Nanobody substitutions at a binding surface of the response regulator YesN

The surface that the nanobody covers on YesN, a two-component response regulator from Bacillales, comprises a short helix, an adjacent strand and their flanking loops. All structures and changes in binding described here come from computation, and none has been measured.

Target sequence: MIKLLIVDDEQIERDAMKAILQRSFPQLIIELAKNGKIAIEKSQVFKPDVMLMDIKMPGMSGLEAIERISEDSSNIKFIMVTAYDSYDYARSAIKLGVRDYLLKPSKLSEIKEIVGKVLNEIEIERSKMNQFTN

Starting nanobody: QVQLVEYGGGSVQAGGYLRLSCVASGSTFGIILMGWYRQAPGKERELVASIFSSRRTKYADSVKGRFTISRDNAKNTVYLQMNSLKPEDTAVYYCAALRFGYRPSEYWGQGTQVTVSS

The predicted pose of the binder on its target:
């Protein structure tokens, strides 16, 4: 069971993404966060394997949230999902180890492909931990 | 694993034009964003123009209306058409690319000199 957190300040965007991902990957456990502060709190309580982060949110940017979360947890995979098309911000995401940068508006097929690749990476990592028990 | 090579730099008089190109080779799958930076002597490197694989573009205010960035995805090449050149455009111009995916990485070219004389 893989845990995924959706972080976006707009309820319509959060709900739409949850519906897409729940339909495409029925085995996901999905929670929502409306801002970076709640994302930090849920990183410690929910302990997601994957976070979908919007860059621009009221108060704290998605990159600031990732930086703070990464101080305490090195295993979370981040995907940026944003309308923000700044080259410098995308470079900052690269430096923080973000796995992908999805520019809104996004096609369903792009969302499924990008998230599916990260989920497969996690499954491979877990398989390596289990290969010596067989 | 990605190489970027810039072409088309040189010297030109003010009011002239140049066209830069940047050819990407190697493991180019997943390059979503490419751009041109420039650095004049004693100054910080600055973004001049950027283009997504979707062809959405952005420009620095100092070059809007004069410079045009474009992209040929089949050739893995990005271009910078530089019109109405000014002495203030004199700099080394660098191509840059951002590749996402399993191993997210930033790549830079070696740079090409552009000199605009009055």

Numbering is sequential along each chain rather than by an antibody scheme. Substitutions are always in the binder, and each candidate is compared with the template, the best design up to that point.

The first candidate is G35E+E106F. Gly35 in CDR1 grazes target Tyr87, and Glu106 in CDR3 forms a salt bridge with target Arg91. The variant is annotated as strongly affinity-lowering in the prediction. No reliable pose emerges. Phenylalanine cannot pair with the arginine's charge, and glutamate may crowd the space beside Tyr87.

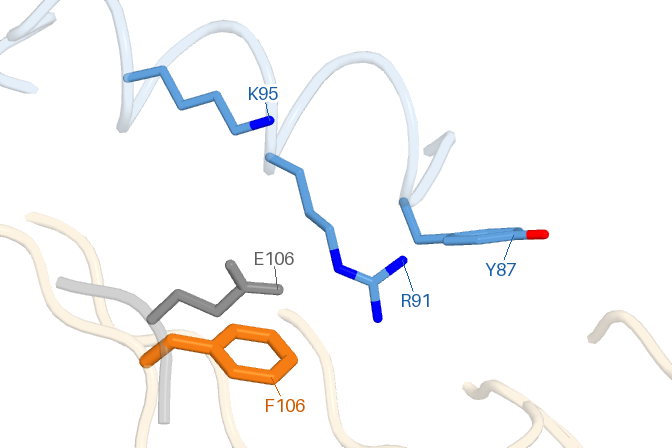
E106F near target Tyr87, Arg91 and Lys95, with the old side chain gray, the new one orange and target residues blue. The close-ups each come from a single predicted structure, whose polar contacts are dashed; only those that persist from model to model count as bonds in the text.

Y102R+P104G alters CDR3, where Tyr102 rests against target Glu121 and Pro104 against target Ile94 and Arg99. Introduced into the template, the pair produces a large predicted gain in binding and is carried forward. Arg102 stays against Glu121, now offering a complementary charge, while Gly104 only brushes Ile94. Binder Phe100 gains contact with target Val98, although hydrogen bonds to target Asp88 and the one from binder Ala96 to target Tyr87 are lost. Charge matching, a loop freed from proline, or both could be responsible.

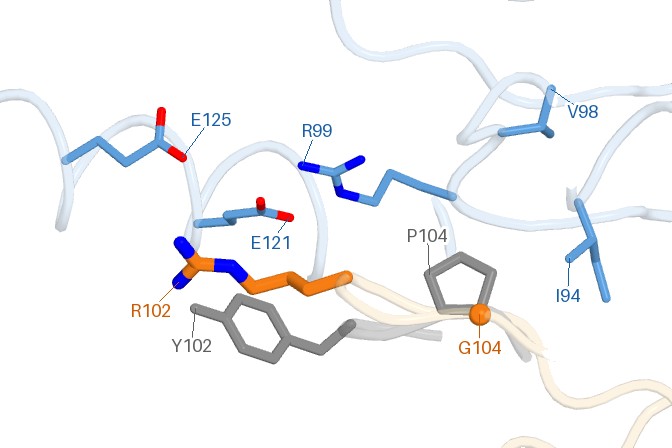
Y102R and P104G with target Ile94, Val98, Arg99, Glu121 and Glu125.

S50W+R56L lies in CDR2. Ser50 contacts target Tyr87; Arg56 forms a salt bridge with target Asp85, lies against Leu103 and hydrogen-bonds to the backbone of Ala83 and Lys104. The binder bearing both substitutions is predicted to underperform the template by far. Its placement is uncertain. Leucine can supply none of arginine's polar bonds, and tryptophan may be too bulky beside Tyr87.

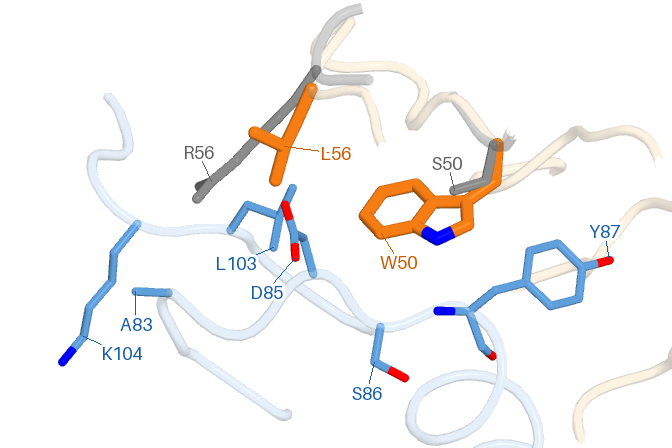
R56L and S50W, overlaid on the template's pose, with target Ala83, Asp85, Ser86, Tyr87, Leu103 and Lys104.

M34T+R55H replaces Met34 in CDR1, which scarcely reaches target Tyr87, and Arg55 in CDR2, which has no lasting target contact. For the complex, this is a predicted affinity-enhancing change, and the candidate becomes the template. Both new residues remain peripheral. Binder Glu106 gains a hydrogen bond to Tyr87, and binder Arg56 loses its packing against target Asp85. The contacts do not clearly explain the improvement.

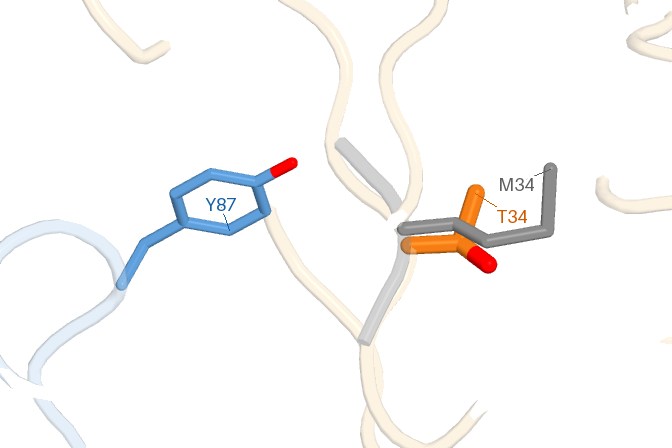
M34T beside target Tyr87.

F52L+L98Y involves two hydrophobic contacts. Phe52 in CDR2 covers target Asp85, Tyr101 and Leu103, while Leu98 in CDR3 sits among target Tyr87, Ala90, Arg91 and Ile94. The prediction annotates this variant as sharply affinity-lowering. It yields no dependable complex. Leucine may lack the broad face needed at position 52, and tyrosine may fit poorly against the helix.

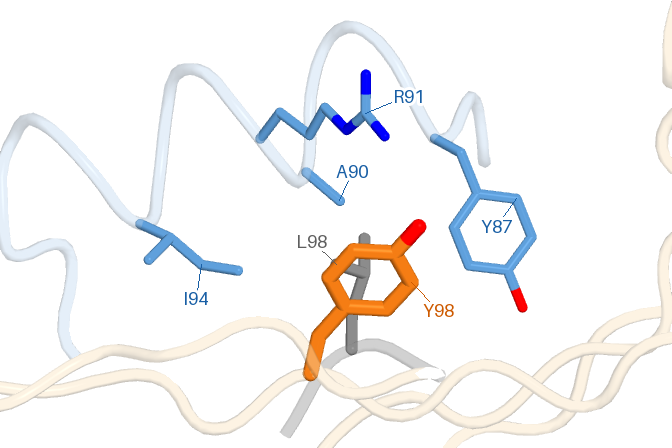
L98Y with target Tyr87, Ala90, Arg91 and Ile94.

In R56Y+L98I, the outgoing Arg56 contacts target Leu103 and the Lys104 backbone, and Leu98 lies against the same four helix residues. Together the substitutions produce a large loss in computed binding. Ile98 retains all four partners, whereas Tyr56 keeps Leu103 but loses the backbone hydrogen bond. This suggests a need for arginine's polar tip, although isoleucine's different branching may also matter.

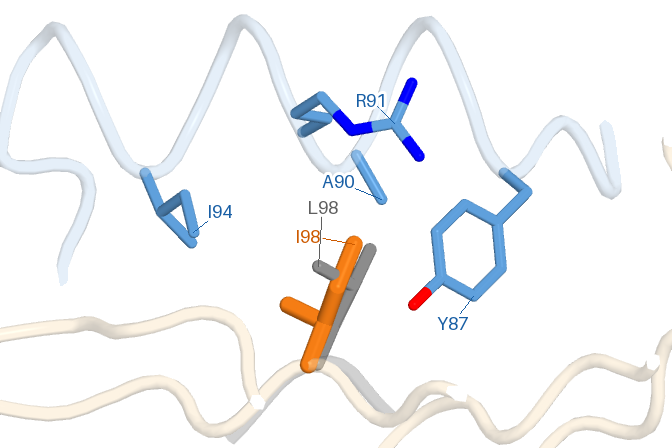
L98I with target Tyr87, Ala90, Arg91 and Ile94.

I32V+L33V shortens two CDR1 side chains. Ile32 lightly touches target Asp100 and Tyr101, and Leu33 contacts target Tyr87. The resulting binder is predicted to outperform the template and replaces it. Val32 now packs against Tyr101, and Val33 keeps Tyr87. Binder Phe52 adds target Ser86, and binder Arg56 regains its packing on target Asp85. Smaller side chains may let CDR1 and CDR2 settle closer.

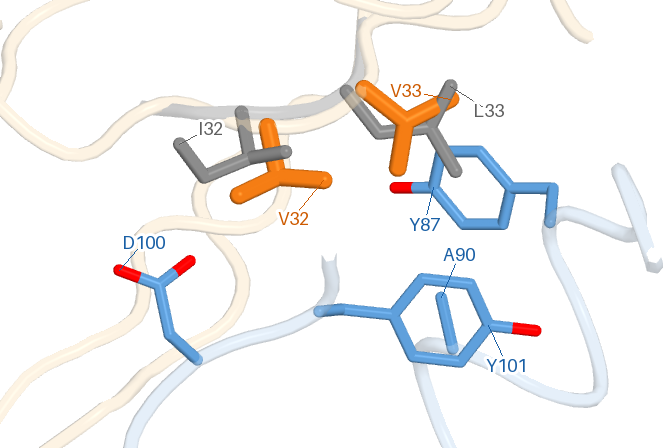
L33V and I32V with target Tyr87, Ala90, Asp100 and Tyr101.

F52G+G104F removes the ring that spans target Asp85, Ser86, Tyr101 and Leu103, and adds one where Gly104 skims target Ile94. In the modelled complex, this is a strongly affinity-reducing change. No pose can be assigned with confidence. Glycine probably leaves a gap at position 52, and a large side chain at 104 may disturb CDR3.

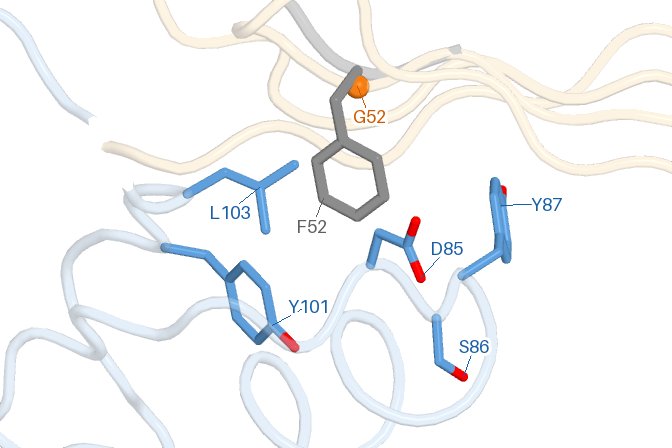
F52G, overlaid on the template's pose, with target Asp85, Ser86, Tyr87, Tyr101 and Leu103.

F52I+G104D changes the same two residues, with the same initial contacts. This variant is annotated as strongly lowering predicted affinity. The pose is again unresolved. Leucine, glycine and isoleucine at position 52 all accompany losses, consistent with a need for an aromatic ring, but none is tested alone. Aspartate may also restrict the loop at 104.

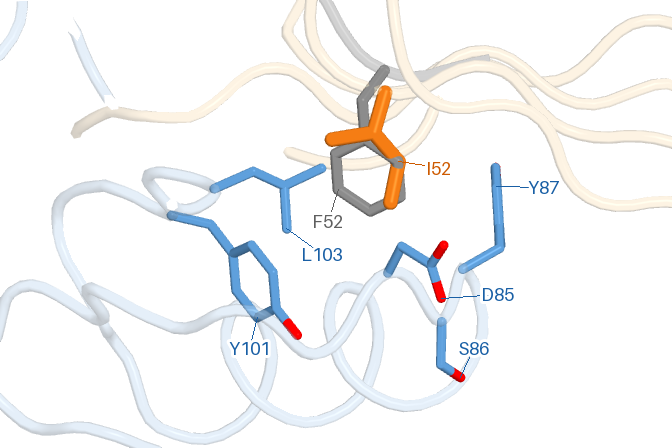
F52I, overlaid on the template's pose, with target Asp85, Ser86, Tyr87, Tyr101 and Leu103.

A97L+G101F enlarges two CDR3 residues. Ala97 has marginal contact with target Tyr87, and Gly101 makes a backbone-to-backbone hydrogen bond with target Arg99. In the template, the pair produces a large expected loss in binding. Leu97 gains a backbone hydrogen bond to Tyr87, but Phe101 disengages, and binder Arg102 bonds to Arg99 instead. Binder Phe52, Arg56 and Phe100 lose target Tyr101, Leu103 and Ala90, respectively. The added bulk appears to rearrange the loop at its neighbors' expense.

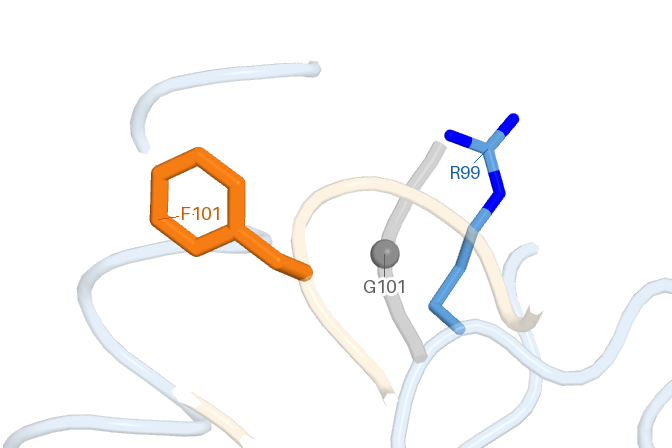
G101F beside target Arg99.

F100W+S105Y also falls in CDR3. Phe100 nestles between the target's helix (Ala90, Ala93, Ile94) and its Val98 to Tyr101 segment, while Ser105 just reaches Ile94. The binder bearing this pair falls far below the template in predicted binding. Trp100 contacts only target Arg99 and Glu121, and Tyr105 lies on target Arg91, Ile94 and Lys95. Binder Arg56 loses its salt bridge with target Asp85. Tryptophan seems too large for the recess, and the new tyrosine contacts apparently do not compensate.

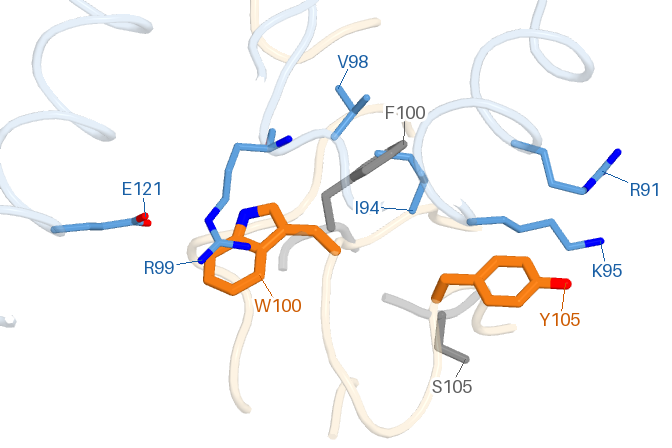
F100W and S105Y, with the template overlaid on the new pose, near target Arg91, Ile94, Lys95, Val98, Arg99 and Glu121.

R99Q+G101A replaces binder Arg99, which grazes target Ile94, and Gly101, the backbone partner of target Arg99. For the complex, the change is predicted to reduce affinity. Gln99 remains marginal, while Ala101 loses the hydrogen bond and only brushes target Val98 and Arg99. Binder Arg102 also comes near the like charge of target Arg99. Even a methyl group may disfavor the backbone shape that glycine allows.

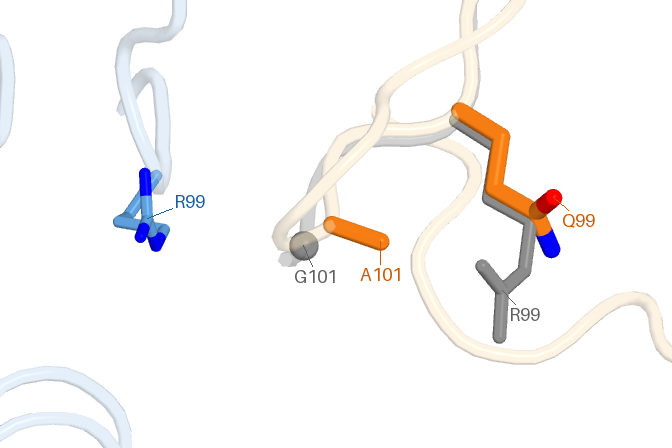
G101A and R99Q beside target Arg99.

G35V+L98W adds bulk at Gly35, on the fringe of target Tyr87, and at Leu98, which contacts target Tyr87, Ala90, Arg91 and Ile94. The computed annotation is strongly affinity-lowering. No credible pose is obtained. Given the tyrosine and isoleucine candidates, position 98 may need leucine's particular shape, though crowding by Val35 could equally be responsible.

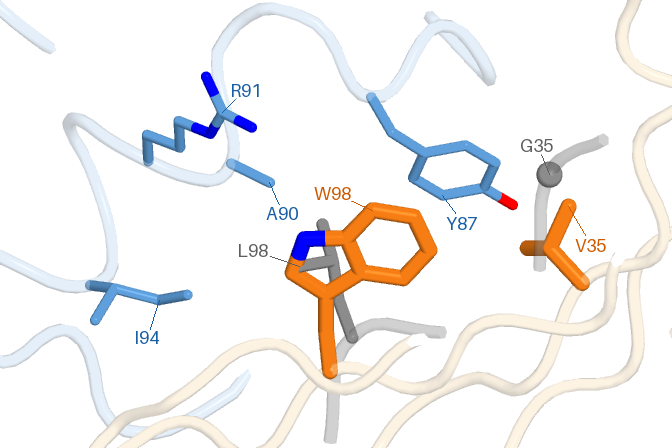
L98W and G35V with target Tyr87, Ala90, Arg91 and Ile94.

S50T+G104R replaces Ser50, against target Tyr87, and Gly104, at the edge of target Ile94. The substitutions produce a large loss in predicted binding. The binder shifts: Thr50 hardly reaches Tyr87, and Arg104 finds no stable partner. Binder Val32 trades target Tyr101 for Ile94 and Asp100, and binder Arg56 loses its salt bridge to target Asp85. Either position may have little tolerance for a larger residue.

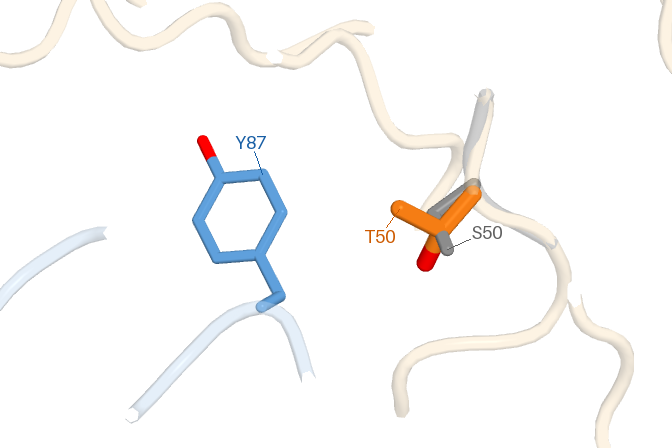
S50T beside target Tyr87, with the template overlaid on the new pose.

G35P+G101L replaces the glycine bordering target Tyr87 and the one bonded to the backbone of target Arg99. This binder is predicted to perform far worse than the template. Its position on the target cannot be established. Proline may distort the strand at 35, and leucine, like phenylalanine and alanine, probably hinders the backbone approach at 101.

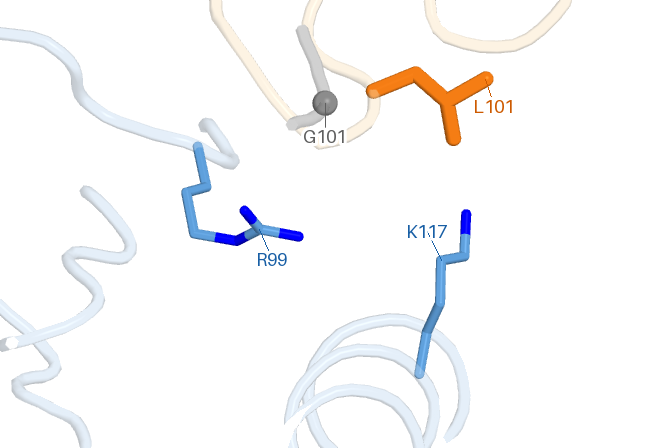
G101L with target Arg99 and Lys117.

The best design overall carries I32V+L33V+M34T+R55H+Y102R+P104G. It is predicted to bind far better than the starting nanobody, with a confidently modelled interface in which binder Arg102 forms a salt bridge with target Glu121.

Final nanobody: QVQLVEYGGGSVQAGGYLRLSCVASGSTFGIVVTGWYRQAPGKERELVASIFSSHRTKYADSVKGRFTISRDNAKNTVYLQMNSLKPEDTAVYYCAALRFGRRGSEYWGQGTQVTVSS

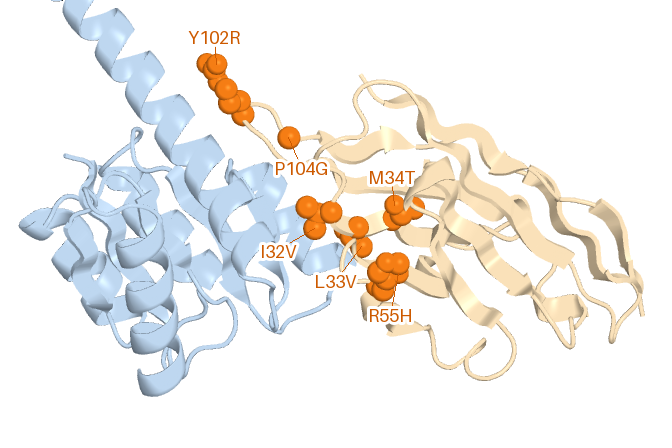
The final complex, with the target pale blue, the binder pale orange and side chains that differ from the start shown as orange spheres.

The predictions favor a binder that surrounds target Tyr87 with Val33, Tyr37, Leu47, Ser50 and Leu98, the last also fitting along the helix. They favor phenylalanine at binder position 52, over target Tyr101 and Leu103, and at 100, between the helix and the strand. Complementary charges border this core: binder Arg56 and Lys58 meet target Asp85, binder Glu106 meets target Arg91, and binder Arg102 meets target Glu121. Small residues are preferred nearby, with valine at 32 and glycine at 35, 101 and 104, Gly101 pairing with the backbone of target Arg99. The changes to avoid are added bulk at the glycines or at 50, 98 and 100, loss of the ring at 52, and removal of the charge at 56 or 106. Because all substitutions come in pairs, these preferences at individual positions remain inferences.